Nanobody substitutions against a bacterial polymerase beta nucleotidyltransferase domain-containing protein

The target was a polymerase beta nucleotidyltransferase domain-containing protein from bacteria, possibly just one domain of it: MISPDIRKTIMECAREFDVKAVWIFGSSLEDDSVAHDIDLAVEGISPELFFKFYARLFMALPKPVDLVDLSQDLPIASIIRAKGVSIYER

The starting nanobody, numbered sequentially rather than by an antibody scheme, was: QVQLQESGGGVVGPGGSLRLACAFSGRISGIRIAAWFRQTPGEERDFVAAIFVAMNATSYGDFVEGRFTITRDNAKNTVNLQMNFLKPEDTADYYCAAHVRISSSSSEKYWGQGTQVTVSS

The two are predicted to dock like this:
């Protein structure tokens, strides 16, 4: 699991961009000492704002971020919704 | 392991141009994201530009207003920032940063040392 400070930072960024939801998934659901990446998925963001949000997270977080846009028709979306943990919903 | 080194900073008059380069060295299996940030004394770093390699996408800070262009040069293994129509308010330390794949399950975030850009009136 990611640290409380990292979760708080992600939630603040999500609120700033008024996104619908954010999930953590993949290795980020496991022991934080093993995972080097923060695997996030976002819903309810325009394509233009998606990359600005990604850049904001890149700047604000101490670890590399993988950000997936669930508004796209991606094969992984159903897995993330089923297996991920929601950390922000408006 | 991976090192980022900026170059191309300097002093230029208002309306001038500079081209910054960020050179990657060391063990690189893939660049996922490369970006430029800038910082003035006493301020937090501002986002300037980013290239998201797998998504073939770029993004710019609002203050750029179409004046800067980020590109990737695979042959030289660099990420470049072309800065045109420079203004005194563009004066800052410019940093490149990257989200680099180290192994199949591991990535790291790296920062360069910075290069000073000064736009003097």
């Amino acid at each position: 699991m990611i640290s409380p400070d990292i979760r708080k930072t992600i939630m603040e960024c999500a609120r700033e961009f008024d996104v619908k939801a954010v999930w953590i998934f993949g290795s980020s659901l496991e022991d934080d000492s093993v995972a080097h990446d923060i695997d996030l998925a976002v819903e309810g963001i325009s394509p233009e704002l998606f990359f600005k949000f990604y850049a904001r997270l890149f700047m604000a977080l101490p670890k590399p971020v993988d950000l997936v846009d669930l508004s796209q028709d991606l094969p992984i979306a159903s897995i993330i919704r089923a297996k991920g943990v929601s950390i922000y919903e408006r | 392991q991976v090192q980022l080194q900026e170059s191309g900073g300097g002093v230029v008059g208002p309306g001038g141009s500079l081209r910054l380069a960020c050179a990657f060295s060391g063990r690189i299996s893939g660049i996922r994201i490369a970006a430029w940030f800038r910082q003035t004394p006493g301020e937090e770093r501002d986002f300037v530009a980013a290239i998201f390699v797998a998504m073939n996408a770029t993004s710019y800070g609002d203050f750029v207003e179409g004046r800067f262009t980020i590109t990737r040069d695979n042959a030289k293994n660099t990420v470049n920032l072309q800065m045109n129509f420079l203004k005194p308010e563009d004066t800052a330390d410019y940093y490149c940063a990257a989200h680099v794949r180290i192994s199949s399950s591991s990535s790291e975030k790296y920062w360069g040392q910075g290069t000073q850009v000064t736009v003097s009136s």

All structures and binding outcomes here are predictions, with no experimental measurements behind them.

1. The first step combined A35M in CDR1 with A57L in CDR2 and gave a predicted loss. Binder A35 had only grazed target F58, while binder A57 had rested against target F51. The variant could not be placed reliably on the target. Larger side chains may have crowded these aromatic rings, but the step did not separate the two effects. The starting design remained the running best.

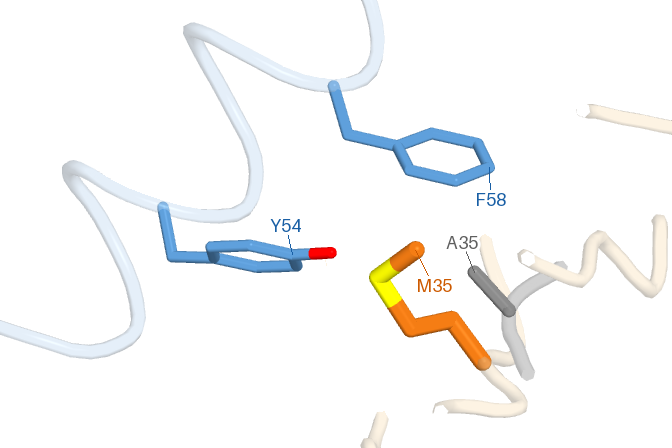
A35M is shown with target Y54 and F58, with the old side chain in gray, the new one in orange and target residues in blue. Here and below, any dashes link polar atoms that lie close in one sampled model; the description keeps to bonds found in a majority of the models.

2. A57G and S59I in CDR2, together with K109R in CDR3, were strongly disfavored by the calculation. Binder A57 and S59 had both lain against target F51. Binder K109 had leaned on target F58 and hydrogen-bonded to the backbone of target F58 and L61. Arginine keeps the charge, but its broad, flat tip may suit those backbone carbonyls less well. With no dependable model of the variant, the cause stayed open.

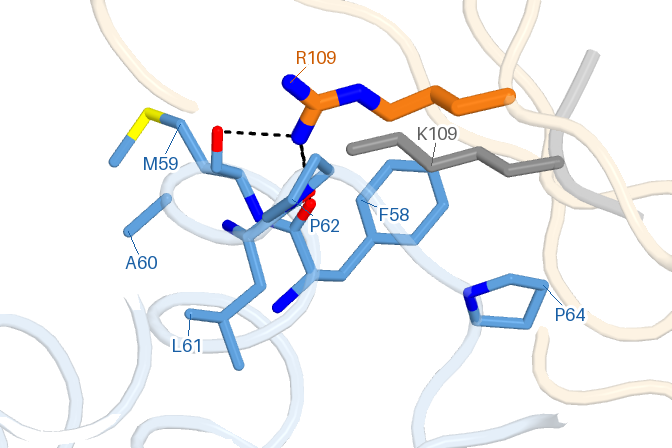
K109R is shown beside target F58, M59, L61 and P64.

3. H99R alone, in CDR3, produced a large predicted loss. The histidine had sat against target F58, P64 and V65, and the arginine variant had no well-defined binding mode. A long, charged side chain was plausibly hard to accommodate on this largely nonpolar patch.

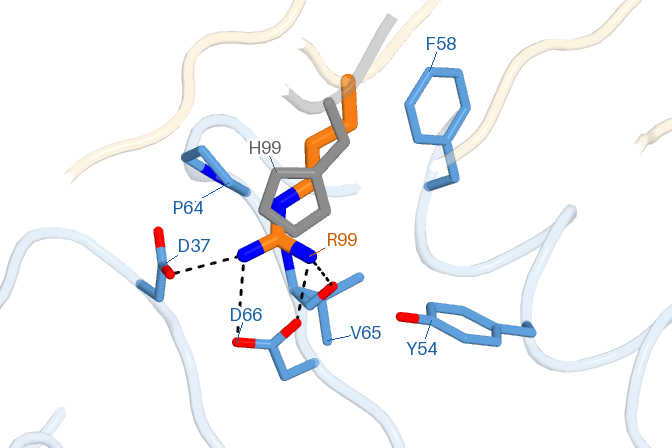
H99R is shown among target D37, F58, P64, V65 and D66.

4. A57L by itself was predicted to diminish binding sharply. It replaced the methyl group touching target F51 with a bulkier, branched side chain, and the modelled complex became uncertain. This suggests that there was little spare room beside the ring. Why the same substitution cost less alongside A35M in step 1 was unclear.

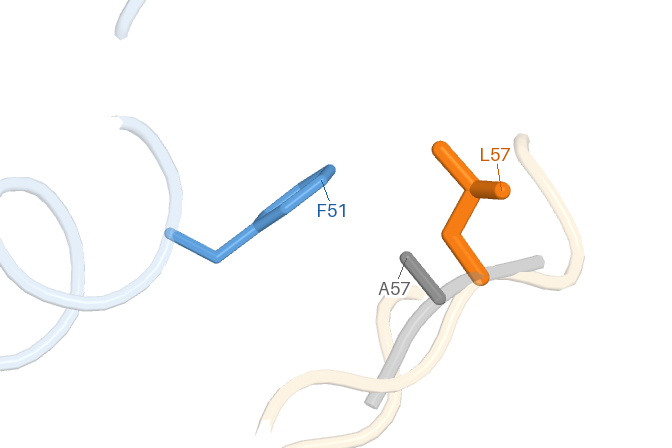
A57L is shown next to target F51.

5. M55Q in CDR2 gave a predicted gain and became the running best. The methionine had contacted target F50, F51 and Y54, whereas the glutamine kept only F51, so the contacts did not explain the improvement. One possibility is that this position was partly exposed to water, where a neutral amide would be more comfortable than a greasy chain.

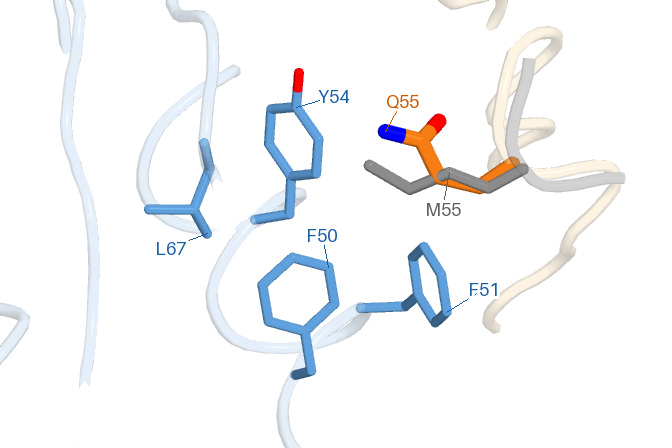
M55Q is shown with target F50, F51, Y54 and L67.

6. For A98D with S107V, both in CDR3, the predicted effect was negative. Binder position 98 stayed in marginal contact with target F58, and binder V107 met target P64 as the serine had, but the nanobody shifted on the target. The aspartate brought a charge with no evident partner on the target, which may have contributed, although either substitution could have been responsible.

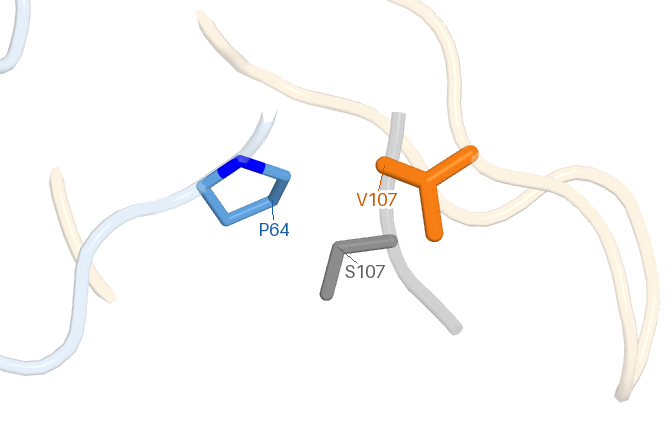
S107V is shown near target P64, with the earlier binder superimposed on the new pose.

7. Pairing I33V in CDR1 with Q55L in CDR2 was computed to be unfavorable. Binder I33 had spanned target Y54 and F58, and valine, one carbon smaller, reached only F58. Binder L55 kept the contact with target F51 and added Y54. As in step 5, more hydrophobic contact from position 55 did not go with the better design, though here the shortening at position 33 might have carried the cost.

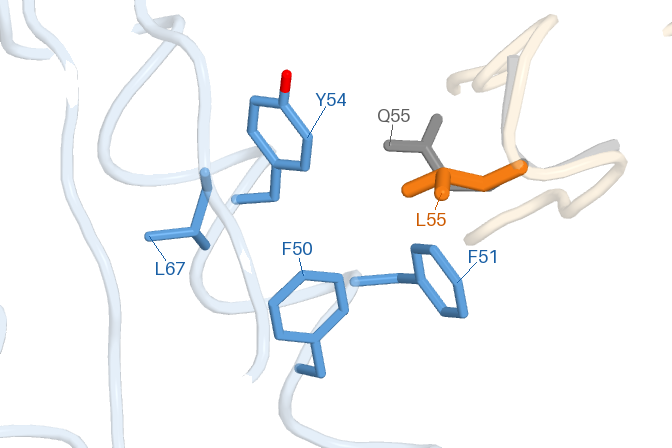
Q55L is shown alongside target F50, F51, Y54 and L67.

8. Q55D and H99I together led to a large predicted loss. In the running best, binder Q55 had touched target F51, and binder H99 had touched target F58 and P64. No trustworthy arrangement emerged for the variant. A carboxylate beside an aromatic ring and a stiff, beta-branched residue in CDR3 were both plausible liabilities.

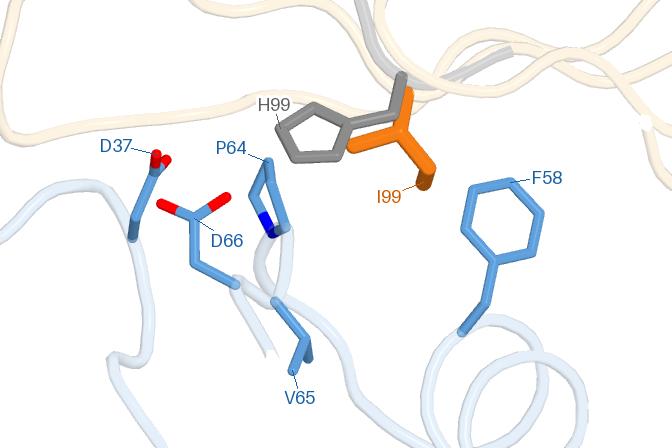
H99I is shown with target F58, P64 and nearby residues, with the variant overlaid on the earlier design's pose.

9. The combination of S59H, A97T and S105D was heavily disfavored by the calculation. Binder H59 reached target K52 as well as F51, binder T97 stayed against target F58, and binder position 105 traded a faint contact with target H36 for one with D37. Elsewhere, binder R101 gained a salt bridge to target D66, while binder Y60 lost its backbone hydrogen bond to target K52. Crowding at positions 59 and 97, or repulsion between the new aspartate and target D37, may have outweighed the added contacts.

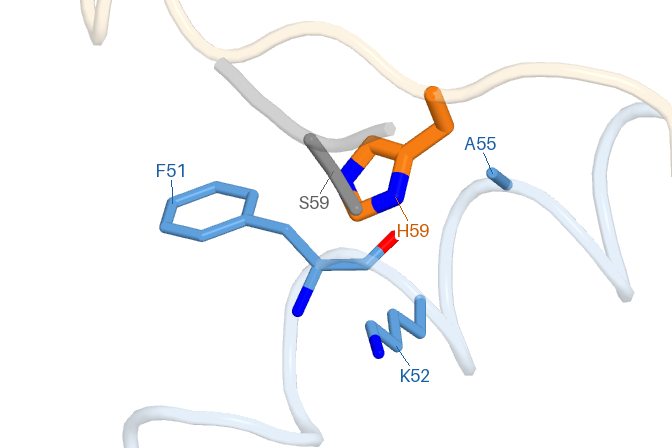
S59H is shown beside target F51, K52 and A55.

10. S59Y on its own had a strongly negative predicted effect. The serine had fitted against target F51, and with tyrosine the nanobody's placement became unreliable. Although aromatic rings can stack, they need room to do so, and this result suggests that position 59, like 57, lay too close to the target helix for a large side chain.

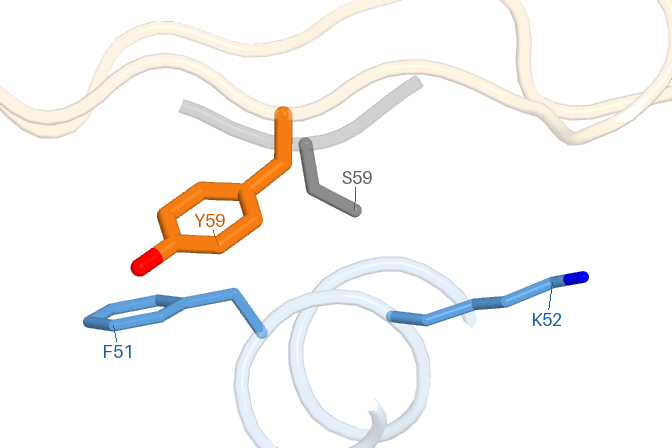
S59Y is shown with target F51 and K52.

11. R32G and I33L in CDR1, plus F52V in CDR2, were computed to be highly unfavorable. Binder R32 had formed salt bridges with target D37 and D66, binder I33 had contacted target Y54 and F58, and binder F52 had covered target F51, Y54 and A55. The variant yielded no credible complex. Removing a charge, changing a branch point and losing an aromatic ring could each have hurt, and their shares could not be separated.

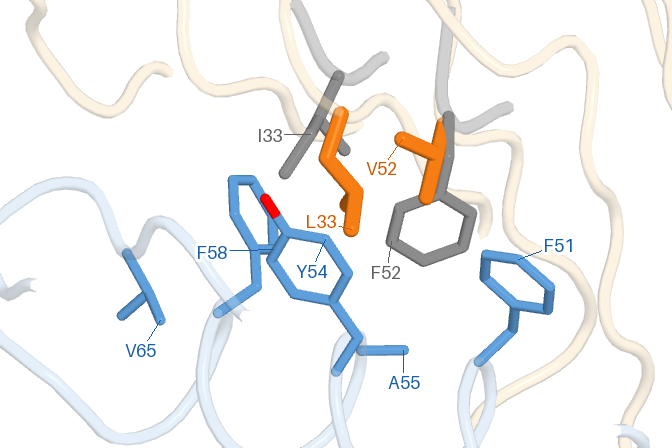
F52V and I33L are shown with target F51, Y54, A55, F58 and V65.

12. R32K with S105T was predicted to boost binding, and both joined M55Q in the running best. Binder K32 preserved the salt bridges to target D37 and D66, suggesting that either positive side chain suited this acidic pair. Binder T105 made no lasting target contact, where the serine had brushed target H36. Nearby, binder S107 exchanged its contact with target P64 for a hydrogen bond to target D37. That rearrangement may have helped, but neither substitution was tested alone.

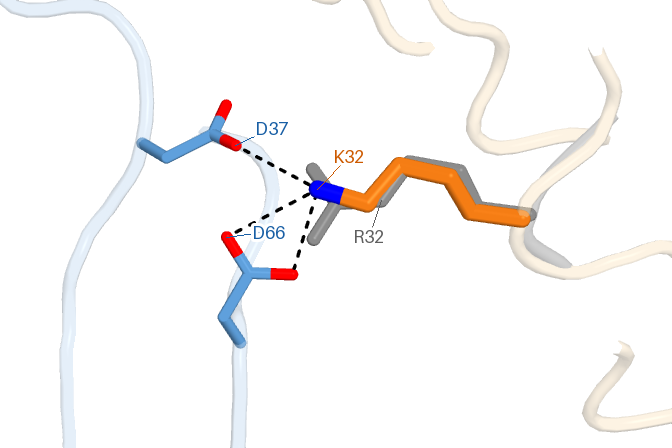
R32K is shown with target D37 and D66.

13. Introducing I33K, S59D and A97D caused a large predicted loss. Binder K33 kept its contacts with target Y54 and F58, adding a hydrogen bond to the target V65 backbone and a salt bridge to target D66. Binder D59 stayed on target F51 and engaged both the charge and the backbone of target K52. However, binder D97 scarcely reached target F58, against which the alanine had nestled. Binder F37 also lost that ring, although binder A35 gained it, and binder S107 lost its hydrogen bond to target D37. The cost of stripping water from charges near F58 may have exceeded what the new polar contacts returned.

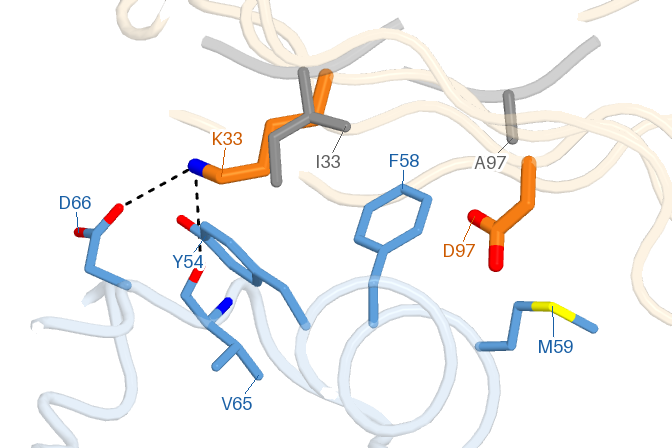
I33K and A97D are shown among target Y54, F58, M59, V65 and D66.

14. H99R, now made on the updated running best, was disfavored by the calculation. This time the arginine could be modelled: it retained the histidine's contacts with target F58 and P64, formed salt bridges with target D37 and D66, and hydrogen-bonded to the target V65 backbone. Those contacts did not explain the loss. Binder K32 already served the same aspartates, so another bulky cation may have added more strain than benefit.

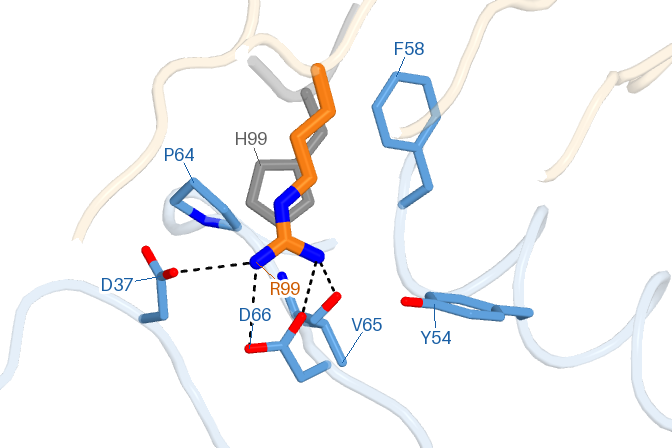
H99R is shown beside target D37, F58, P64, V65 and D66.

15. F52L and S107P were predicted to diminish binding greatly. Binder F52 had lain across target F51, Y54 and A55, and binder S107 had hydrogen-bonded to target D37. Leucine lacks the broad aromatic face, while proline removes the hydroxyl and constrains the loop. Either could have mattered, and the variant's position was too uncertain to say more.

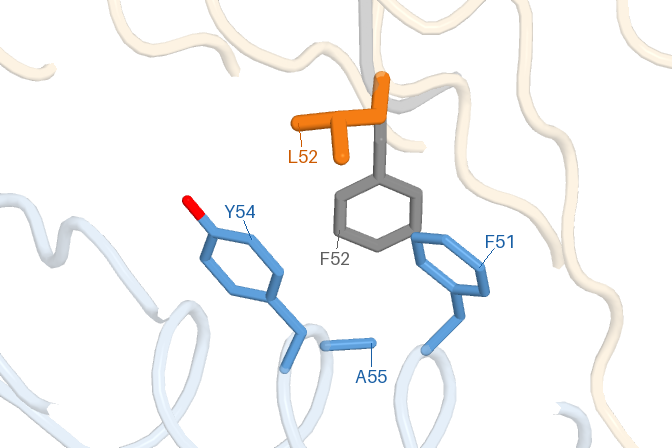
F52L is shown with target F51, Y54 and A55, with the variant overlaid on the earlier design's pose.

16. S29F, T58I and H99G, one in each CDR, were favored by the calculation and carried into the running best. Binder positions 29 and 58 had no persistent target contact before or after, and binder G99 only skimmed target F58 and P64, where the histidine had sat. The new contacts came further along CDR3: binder S107 returned to target P64, binder E108 formed a salt bridge with target K63, and binder K109 added a hydrogen bond to the target M59 backbone. Binder Y60 gave up its backbone hydrogen bond to target K52. Glycine may have let the loop settle more closely, though indirect effects of the other substitutions could not be excluded.

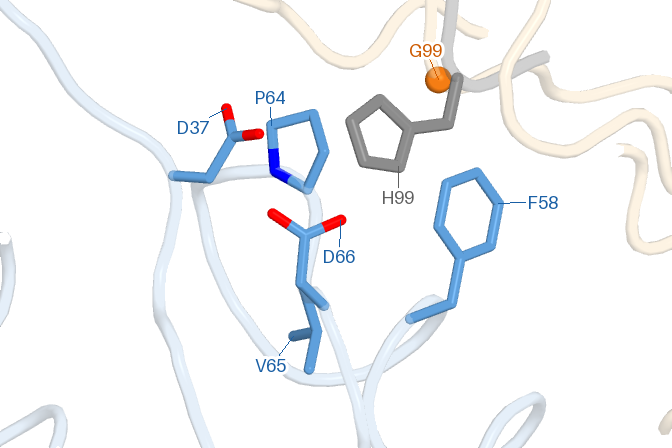
H99G is shown among target D37, F58, P64, V65 and D66.

17. With F52Y, S107V and E108V, the predicted effect was strongly negative. Binder Y52 still touched target F51 and Y54 and hydrogen-bonded to the F51 backbone, but it lost target A55. Binder V107 kept target P64 without the hydrogen bond to D37, and binder V108 replaced the salt bridge to target K63 with a glancing contact at P64. Losing those polar CDR3 interactions was a plausible cause, as was an altered fit of the ring.

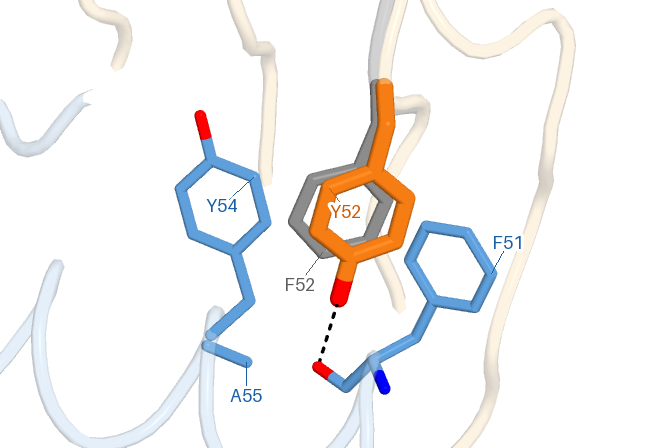
F52Y is shown next to target F51, Y54 and A55.

18. The single substitution F52P resulted in a large predicted loss. Where phenylalanine had covered target F51, Y54 and A55, proline hardly reached Y54. Binder Q55 also came away from target F51, and binder K109 lost its hydrogen bond to the target M59 backbone. A new salt bridge from binder R101 to target D37 did not compensate. This pointed to the phenyl ring as an anchor, although proline may also have distorted CDR2.

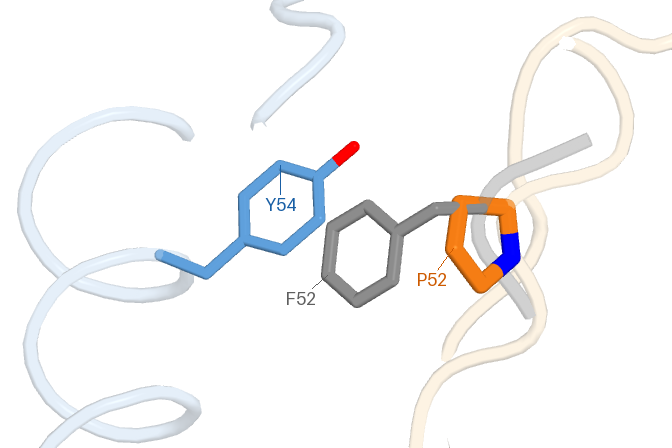
F52P is shown near target Y54, with the earlier binder superimposed on the new pose.

19. F52M, A97E and K109W were together computed to be very unfavorable, and no convincing complex was obtained. Methionine removed the ring that had met target F51, Y54 and A55, and glutamate put a charge where alanine had touched target F58. Tryptophan seemed unlikely to reproduce the hydrogen bonds from binder K109 to the backbone of target F58, M59 and L61. Any of these could have contributed.

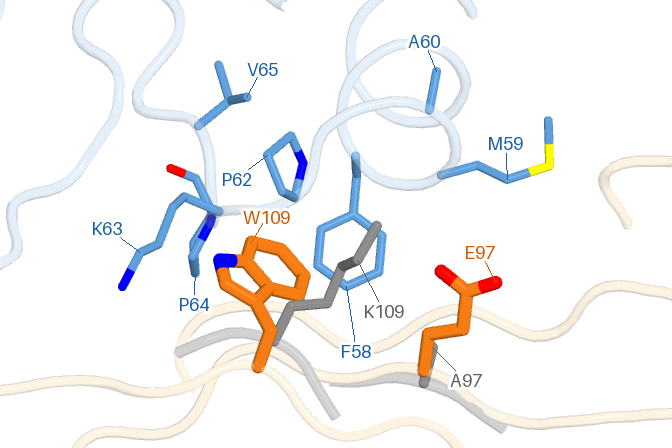
K109W and A97E are shown with target F58, M59, P64 and their neighbors, with the variant overlaid on the earlier design's pose.

The best design overall came from step 16 and carried S29F, R32K, M55Q, T58I, H99G and S105T. It showed a large predicted gain over the start, with a confidently modelled interface. Its sequence was: QVQLQESGGGVVGPGGSLRLACAFSGRIFGIKIAAWFRQTPGEERDFVAAIFVAQNAISYGDFVEGRFTITRDNAKNTVNLQMNFLKPEDTADYYCAAGVRISSTSSEKYWGQGTQVTVSS

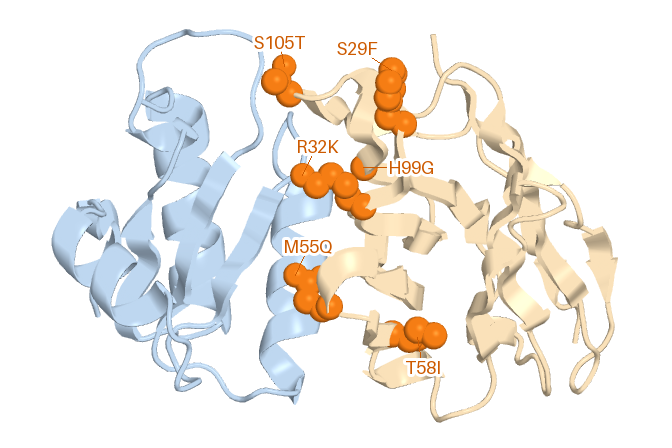
The whole final complex is shown with the target in pale blue, the binder in pale orange and the side chains that differ from the start as orange spheres.

Against this target, the predictions favored a close, mostly nonpolar fit over the helical face formed by target F51, Y54, A55, F58 and M59. Binder F52 and I33 covered that face, supported by framework F37, F47 and W111. Every design that replaced F52 fared far worse, although only proline was tested alone. Small side chains were preferred at binder A57 and S59 beside target F51, and apparently at binder A97 beside target F58. At binder position 55, neutral, polar glutamine was favored over methionine.

Around that face, the predictions favored polar groups with specific partners: a positive residue at binder position 32 for target D37 and D66, the hydroxyl of binder S107 for target D37, and acidic binder D62 and E108 for target K52 and K63, respectively. Binder K109 supplied an amine for the backbone at the end of the target helix. Glycine at binder position 99 accompanied the best arrangement of CDR3, without being tested in isolation.

The calculations argued against bulk at binder positions 57 and 59 and against arginine at 99. Less directly, they also disfavored new charges at 33 or 97 and replacement of S107 or K109. Extra salt bridges did not reliably improve predicted binding, so they were a poor trade for any disturbance of the fit around target F51, Y54 and F58.